# Reading the interface between a minibinder and a mycobacterial histidine kinase

The target was a histidine kinase from Mycobacterium, possibly a single domain of it: MRDEPQLRPQQWSRVGAFRYVVRDDRWEWSDEVAHLHGYEPGTVAPTTELVLAHKHPDDRATVADLIEQVRRHGIPFSSRHRLIDTRGVEHVVIVVGDPWYDDDGPAGISGFYVDITEQLNTDVQDRLTEAVAAINARQSVINQAIGMLMLRYGINADAAFELLSKLSQDSNIKLRTIAERVVASPGARDAMLQYVDGIRPKTVAQRVRQRFNA

The starting minibinder had 91 residues: GNVNVFVFDPDEDPGERASQALIFLANLLPALYVLAVAKDDGDFTEAGRELLRFIRRRFDKNIEFFARNDFDDDFEDVFEYFERLFERLER

Predicted complex (target, then binder):
């Protein structure tokens, strides 16, 4: 076997596949994933301990908890975290995965590592960051409208959300817009409560449009 | 920096799904960009295609949720950007 990395093509794909086998606490890395960690493909048999040893110390506990949650519950995940290769070089990776199954049922996780260390800044990423912040700031307004319905009718949050969603659908007005107006306006609040009190859908949509159209 | 972990659960509280769907997209946009560069460079592997299918499947489920629950119009241009990127990658 040659051990001359400079003679290999330098273009290892930034995407590699993996599997995790729960029974054996064993990871199966594609050549790309092994190379990302700094190993020659086929020279290492990764365990969860080895995988975690390569995580940045500040990220390690969170990734360990993620692995345990996926092991216990078998649900899809994504994770963005830092990885330190065998030469001490830091990489930023996205890891995504699904549970996989064999003839005996759930067997582990399969998925992909994506090296995003050289991520290019784009206007779209900036817009998404702003959108997440805007959603978080607006969550309290929707929750206030939900709380009004919960308190008034003695229903749980899921039922209250469903009522707001139906009102949004029946009126062709965005759920967020309804919630903002209900919180800010006694008239809009009264219209929502009249709808919930058993107002017929088309009649309610007509009144809501009159109240919520700005 | 910090670890950003998204665990998709379709049974999650409806009031939280919109924010988590956008966090999902924000966390996976760099991965899609890596795939786009790989395709432009002629280096789009089968693992890359499988990852693209994984991401597309998750995106489609979230878009169905967004359409039913009236996301802010401010996000429409972002969703159109994702769709153009998927179309480019899937051709």
């Amino acid at each position: 076997m040659r051990d001359e990395p400079q003679l290999r093509p330098q273009q290892w794909s930034r995407v590699g596949a993996f599997r995790y086998v729960v029974r054996d606490d064993r990871w199966e890395w594609s050549d790309e994933v092994a190379h990302l960690h700094g190993y020659e493909p086929g020279t290492v048999a990764p365990t969860t301990e080895l995988v975690l040893a390569h995580k940045h110390p500040d990220d390690r506990a969170t990734v360990a908890d993620l692995i345990e949650q996926v092991r216990r519950h078998g649900i899809p995940f994504s994770s963005r975290h830092r990885l330190i290769d065998t030469r001490g070089v830091e990489h930023v990776v996205i890891v995504v995965g699904d549970p996989w199954y064999d003839d005996d049922g759930p067997a582990g996780i399969s998925g992909f590592y994506v090296d995003i260390t050289e991520q290019l800044n784009t206007d779209v990423q900036d817009r998404l960051t702003e959108a997440v912040a805007a959603i978080n700031a607006r969550q309290s307004v929707i929750n206030q409208a939900i709380g009004m319905l919960m308190l008034r009718y003695g229903i749980n949050a899921d039922a209250a959300f469903e009522l707001l969603s139906k009102l949004s659908q029946d009126s062709n007005i965005k759920l967020r817009t309804i919630a903002e107006r209900v919180v800010a306006s006694p008239g809009a609040r009264d219209a929502m409560l009249q709808y919930v009190d058993g107002i017929r859908p088309k009649t309610v949509a007509q009144r809501v449009r009159q109240r919520f159209n700005a | 920096g910090n670890v950003n972990v998204f665990v998709f659960d379709p049974d999650e509280d409806p009031g939280e799904r919109a924010s988590q769907a956008l966090i999902f997209l924000a966390n996976l946009l760099p991965a899609l960009y890596v795939l786009a560069v790989a395709k432009d460079d002629g280096d789009f592997t089968e693992a890359g295609r499988e990852l693209l299918r994984f991401i597309r499947r998750r995106f489609d489920k979230n878009i169905e949720f967004f359409a039913r629950n009236d996301f802010d119009d401010d996000f429409e241009d972002v969703f159109e950007y994702f769709e153009r990127l998927f179309e480019r990658l899937e051709r």

Every structure and outcome described here was computed, so better and worse refer to predictions rather than measured affinities.

## The acidic loop, first strand and helical faces

The first step, D70N/D74E, likely left predicted complex formation about the same. Binder Asp70 had hydrogen-bonded to target Ser168 and rested against Lys174, while Asn70 found no lasting partner. In the binder's third helix, position 74 traded a backbone hydrogen bond to target Arg127 for a salt bridge with Arg138. The gain may have offset the losses. The starting design remained the parent sequence.

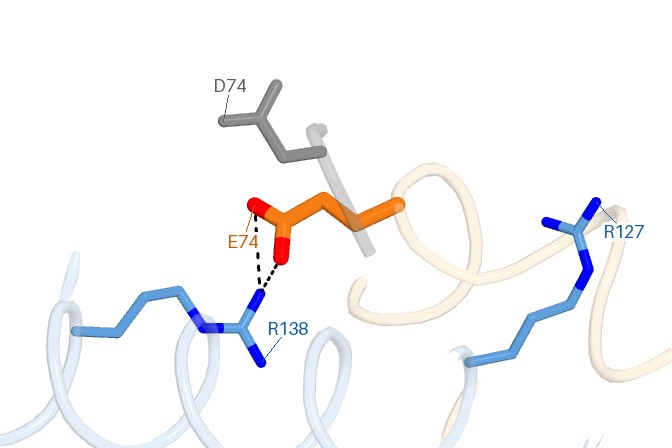
D74E beside target Arg127 and Arg138, with the old side chain in gray, the new one in orange and target residues in blue. Each close-up shows one of several predicted models, with close polar atoms joined by dashes; the text counts only contacts that most of the models share.

What N4E/F54G produced was far weaker predicted binding. Asn4, in the binder's first strand, had paired backbone to backbone with target Arg80, and Phe54, in its second helix, had covered target Val96, Gly97 and Asp98. The variant could not be placed reliably on the target. Removing a whole aromatic ring and putting a flexible glycine in a helix is a plausible cause, although the two substitutions were not separated.

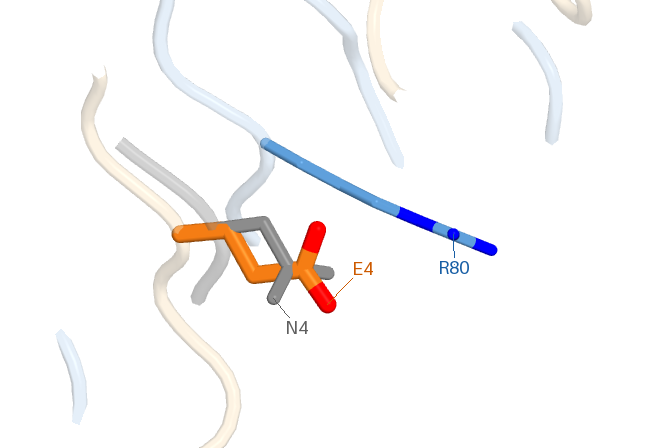
N4E beside target Arg80.

Here's the takeaway for D72Q: predicted binding held steady. The binder's loop residue Asp72 had formed a salt bridge with target Arg176, whereas neutral Gln72 made no consistent contact. The binder shifted, bringing its Pro30 against target Leu128 and its Tyr33 against target Val124. That salt bridge seemed dispensable, and the parent sequence stayed unchanged.

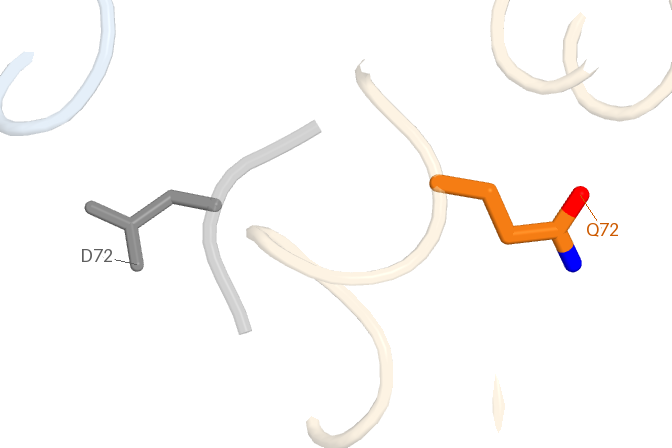
D72Q, with the old binder overlaid on the new pose and no target residue near enough to draw.

For the E50Y/D73T variant, binding to the target was predicted to deteriorate. Binder Glu50 had leaned on target Phe112, and binder Asp73 had made a salt bridge with target Lys174, which threonine cannot do. No dependable bound arrangement emerged, so the cost could have come from the missing charge, the bulkier tyrosine or both.

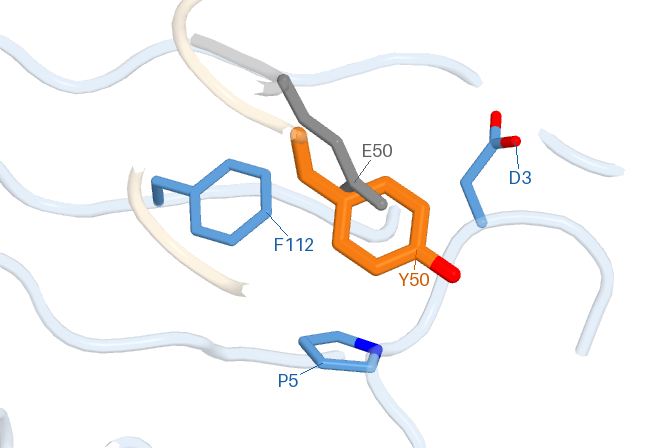
E50Y with target Asp3, Pro5 and Phe112.

Modelled binding with A26I/L51I worsened. In the binder's first helix, Ala26 had sat against target Leu128, but Ile26 met Ala131 and Ile135 instead as the binder moved. In its second helix, Ile51 kept leucine's contacts with target Val15 and Phe112 but lost Val114. Isoleucine branches close to the backbone, and that shape may have fitted one or both sites less well.

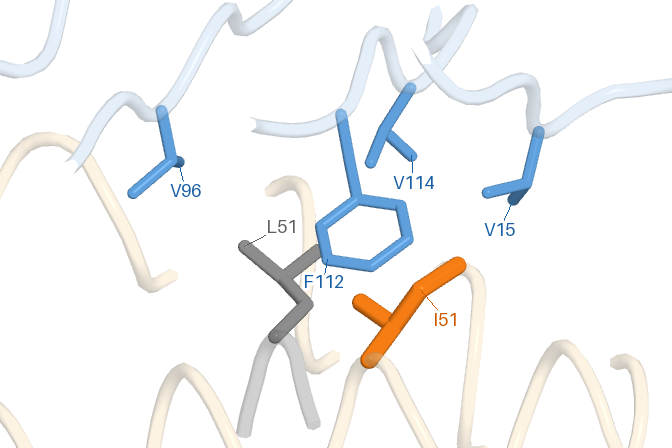
L51I among target Val15, Val96, Phe112 and Val114.

## The strand edge and its surroundings

Consider N4Q/F8I, which greatly improved predicted binding. Binder Gln4 retained the backbone pairing with target Arg80, added another hydrogen bond to that residue and gained a backbone hydrogen bond to target Ser79. Just past the strand, binder Phe8 had only grazed target Pro76, while Ile8 paired with its backbone. Binder Phe24 and Leu28 also settled against target Phe77 and Val96, respectively.

Longer pairing along the strand edge may have seated the binder better, though neither substitution can take the credit alone. This variant became the parent sequence.

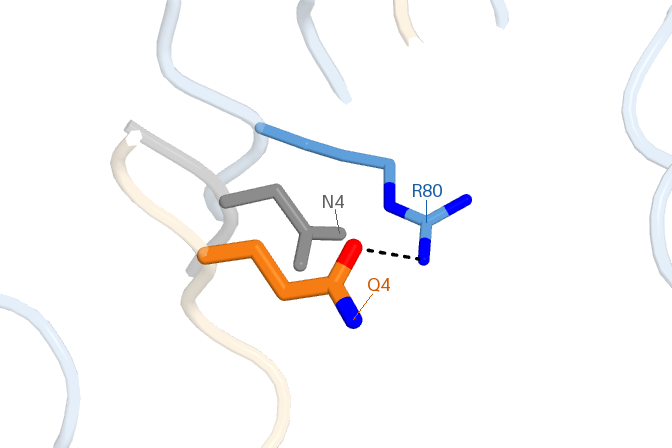
N4Q beside target Arg80.

D43R/R58M likely disfavored complex formation, according to the prediction. Binder loop position 43 had no stable target contact before or after. In the binder's second helix, Met58 still touched target Pro76 but could not reproduce arginine's salt bridge with Asp98. Binder Arg57 picked up that acid instead, apparently without making up for the paired changes.

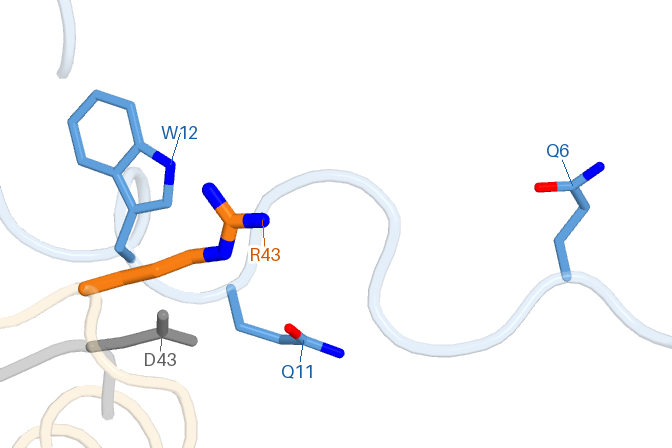
D43R near target Gln6, Gln11 and Trp12.

What R58H/R68Y produced in the model was much weaker binding, with no trustworthy placement on the target. Histidine is shorter than arginine and mostly neutral, so it was probably a poor replacement for binder Arg58 opposite target Asp98. Binder Arg68 had no regular target partner, but an indirect effect of changing it cannot be excluded.

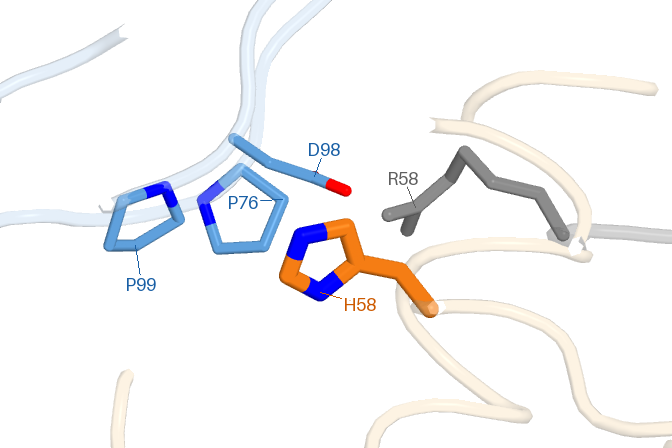
R58H overlaid on the earlier design's pose, with target Pro76, Asp98 and Pro99.

The takeaway for A38L was that computed binding deteriorated. Ala38, in the binder's first helix, had no sustained contact, and the larger Leu38 only brushed target Val15. The binder nevertheless shifted, and its Phe24 came away from target Phe77 and Ser78. The extra bulk seems to have disturbed packing elsewhere while adding little of its own.

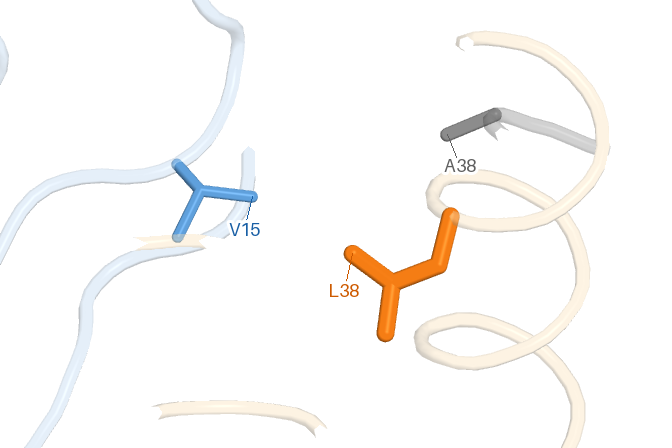
A38L near target Val15, with the old binder overlaid on the new pose.

For the Q4R variant, binding probably deteriorated, judging by the model. Binder Arg4 preserved the backbone pairing with target Arg80 but gave up glutamine's other hydrogen bonds to Ser79 and Arg80. It also brought a positive charge close to that target arginine, making repulsion a reasonable explanation.

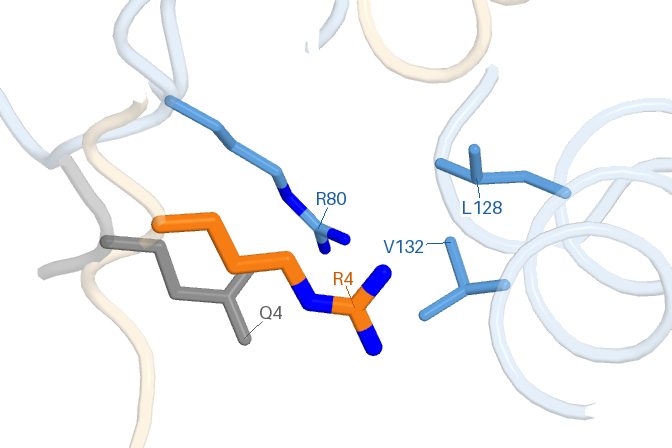
Q4R with target Arg80, Leu128 and Val132.

## Where the helices meet the target's sheet

Predicted binding with A31G/L35Y worsened sharply. In the binder's first helix, Ala31 had nestled against target Val114, and Leu35 had lightly touched target Val15. The variant had no well-defined bound position. Glycine removes a packing methyl group and can loosen a helix, while tyrosine needs more room, so either could have contributed.

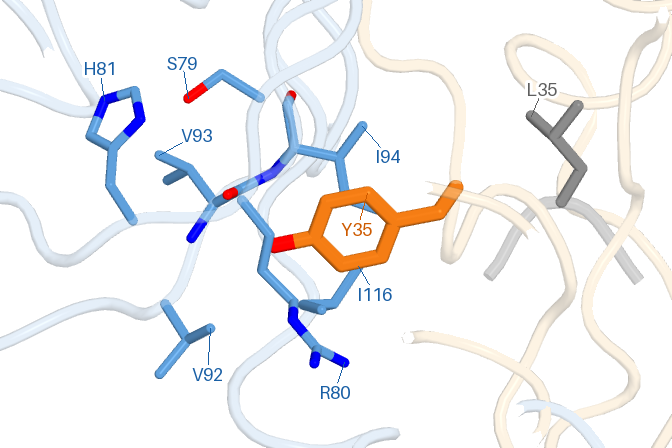
L35Y overlaid on the earlier design's pose, with target residues including Ser79, Arg80, Ile94 and Ile116.

Consider R58K/F71Q, which made modelled binding far worse and left the binder's placement uncertain. Lysine kept the charge of binder Arg58, but its shorter reach and different hydrogen-bonding geometry may not have suited target Asp98. Binder Phe71 only skimmed target Arg176 in the parent sequence, yet replacing its ring could have unsettled the loop. This step could not distinguish the two explanations.

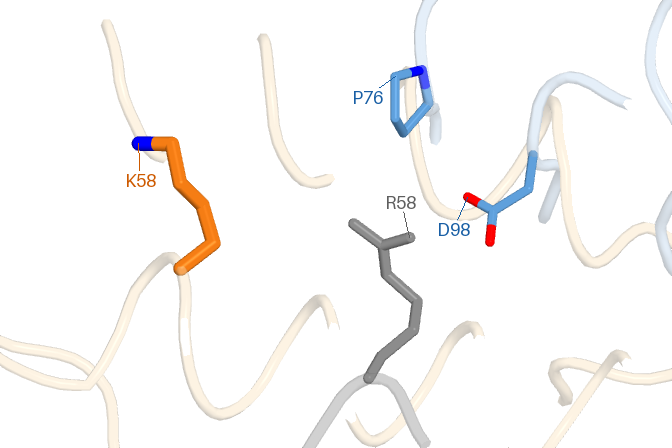
R58K overlaid on the earlier design's pose, with target Pro76 and Asp98.

L35E was predicted to disfavor complex formation. Binder position 35 exchanged a glancing contact with target Val15 for an equally marginal one with Arg14, without forming a salt bridge. These contacts do little to explain the decline. Leucine may simply have supported this part of the helix better than a more polar side chain.

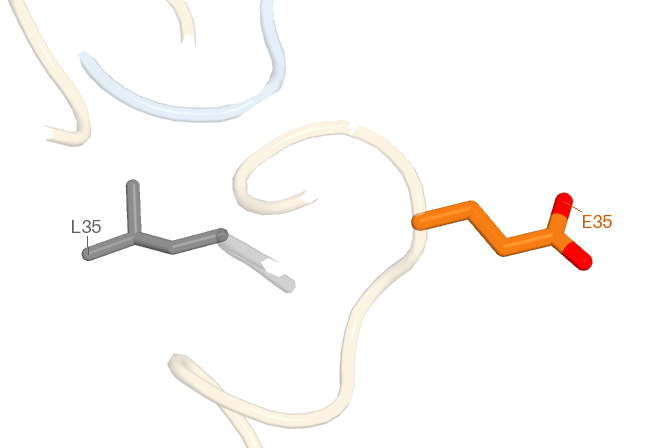
L35E, with the old binder overlaid on the new pose and no target residue close enough to show.

What N2E/L28W produced, where the target was concerned, was a large drop in predicted binding. Asn2, near the start of the binder, had lain against target Arg82, and Leu28, in the first helix, against target Val96. No convincing complex was found for the variant. Tryptophan may have been too large for the space leucine filled, although the new acid could also have mattered.

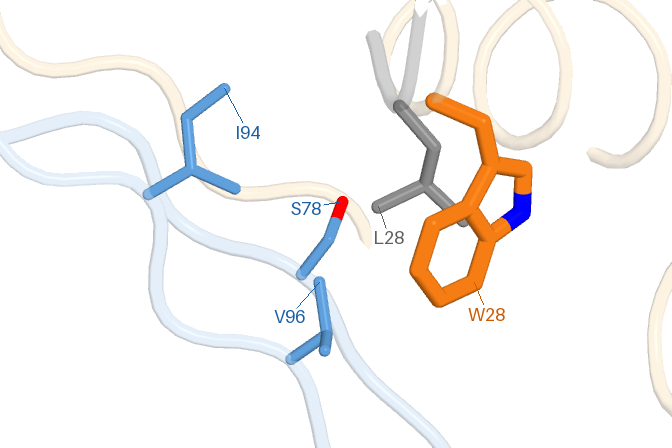
L28W among target Ser78, Ile94 and Val96.

Here's the takeaway for F54N: expected binding deteriorated severely. Binder Phe54 had spread across target Val96, Gly97, Asp98 and Phe112, and with asparagine there the binder could not be positioned with confidence. A small polar side chain probably could not replace the ring's broad surface, which also fits the earlier result involving glycine.

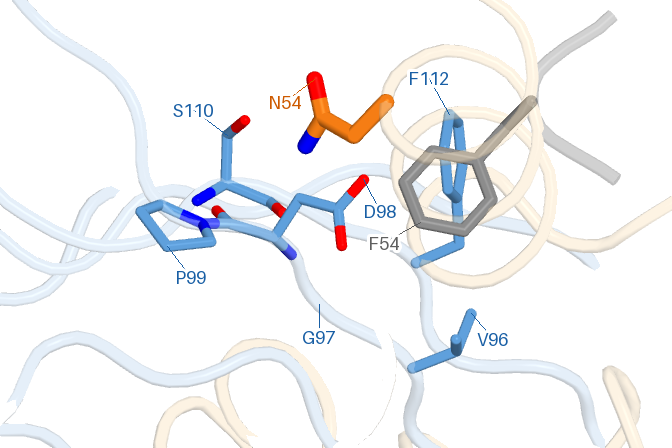
F54N overlaid on the earlier design's pose, with target residues including Val96, Gly97, Asp98 and Phe112.

For the F54Y variant, binding to the target was predicted to improve. Binder Tyr54 kept a ring against target Val96, Asp98 and Phe112 and added a hydrogen bond to Asp98. Tyrosine seems well matched to a hydrophobic patch with an acid at its rim, since its hydroxyl can serve the acid while its ring covers the rest.

Elsewhere, binder Ala47 gained contact with target Gly16, and binder Gln4 lost its extra hydrogen bond to target Arg80. F54Y joined N4Q/F8I in the parent sequence.

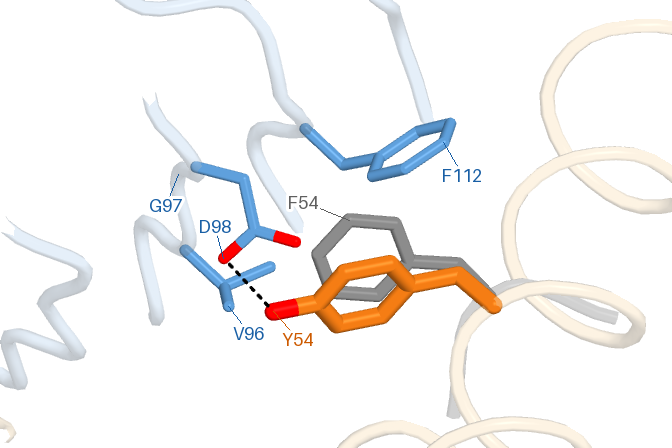
F54Y with target Val96, Gly97, Asp98 and Phe112.

## The first helix and the amino-terminal loop

Computed binding with N27D worsened greatly. Asn27, in the binder's first helix, had made only faint contact with target Ser78, Ile94 and Leu128. Asp27 pressed against Ser78 and hydrogen-bonded to it, but the salt bridge between binder Arg17 and target Asp158 disappeared. Drawing a charge out of water near hydrophobic residues may have cost more than the new hydrogen bond returned.

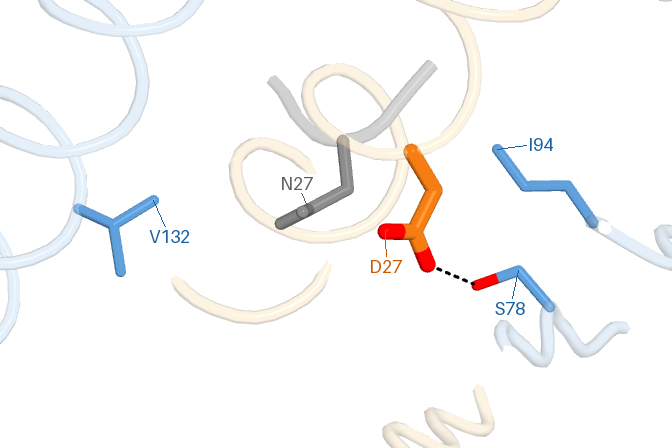
N27D with target Ser78, Ile94 and Val132.

Consider V3P/N27D, which also gave far worse predicted binding than the parent sequence. Binder Pro3 kept valine's contacts with target Asp59 and Thr62 but lost His81. Binder Asp27 again bonded to target Ser78, and binder Arg17 again lost its salt bridge. N27D had already caused a large decline alone, and proline did not rescue it.

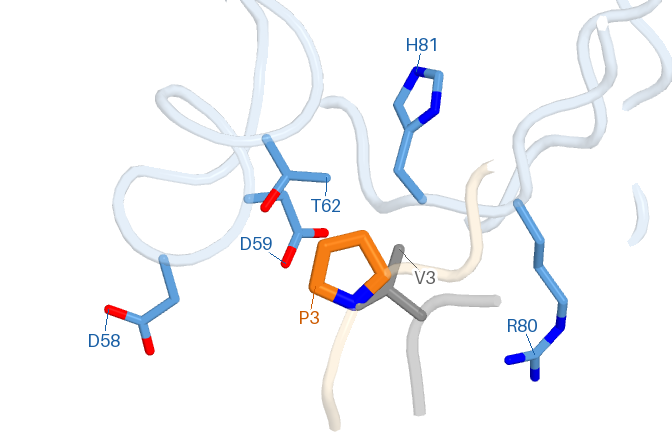
V3P with target Asp58, Asp59, Thr62, Arg80 and His81.

## The whole interface

The best design carried N4Q/F8I/F54Y and was predicted to bind far better than the start, with a confidently modelled interface: GNVQVFVIDPDEDPGERASQALIFLANLLPALYVLAVAKDDGDFTEAGRELLRYIRRRFDKNIEFFARNDFDDDFEDVFEYFERLFERLER

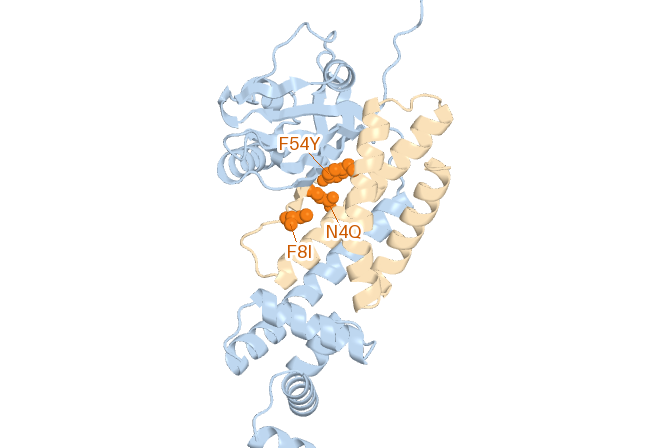
The final complex, with the target in pale blue, the binder in pale orange and side chains that differ from the start as orange spheres.

The predictions favor a binder that pairs its backbone with target Pro76, Ser78 and Arg80, here through binder Ile8, Phe6 and Gln4. Neutral, polar glutamine at binder position 4, together with isoleucine at 8, was the best combination tried. At binder position 54 they favor an aromatic ring over target Val96 and Phe112, preferably tyrosine, which can also hydrogen-bond to target Asp98. Binder Arg58 looks worth keeping beside that acid, although it was only ever replaced alongside another substitution.

Around these sites, the favored design kept hydrophobic side chains of modest size: binder Leu28 on target Val96, binder Ala31 on target Val114, and binder Leu51 on target Val15 and Phe112. Binder Ile23, Leu29, Phe75 and Val78 lined the target helix from Val124 to Ile135, though none of them was varied. The acidic stretch was more forgiving, with substitutions at binder positions 70, 72 and 74 leaving predicted binding about the same.

The predictions argue against a positive charge at binder position 4, an acid at 27 or 35, extra bulk at 38 and a small side chain at 54. They favor new hydrogen bonds where the surrounding packing survives.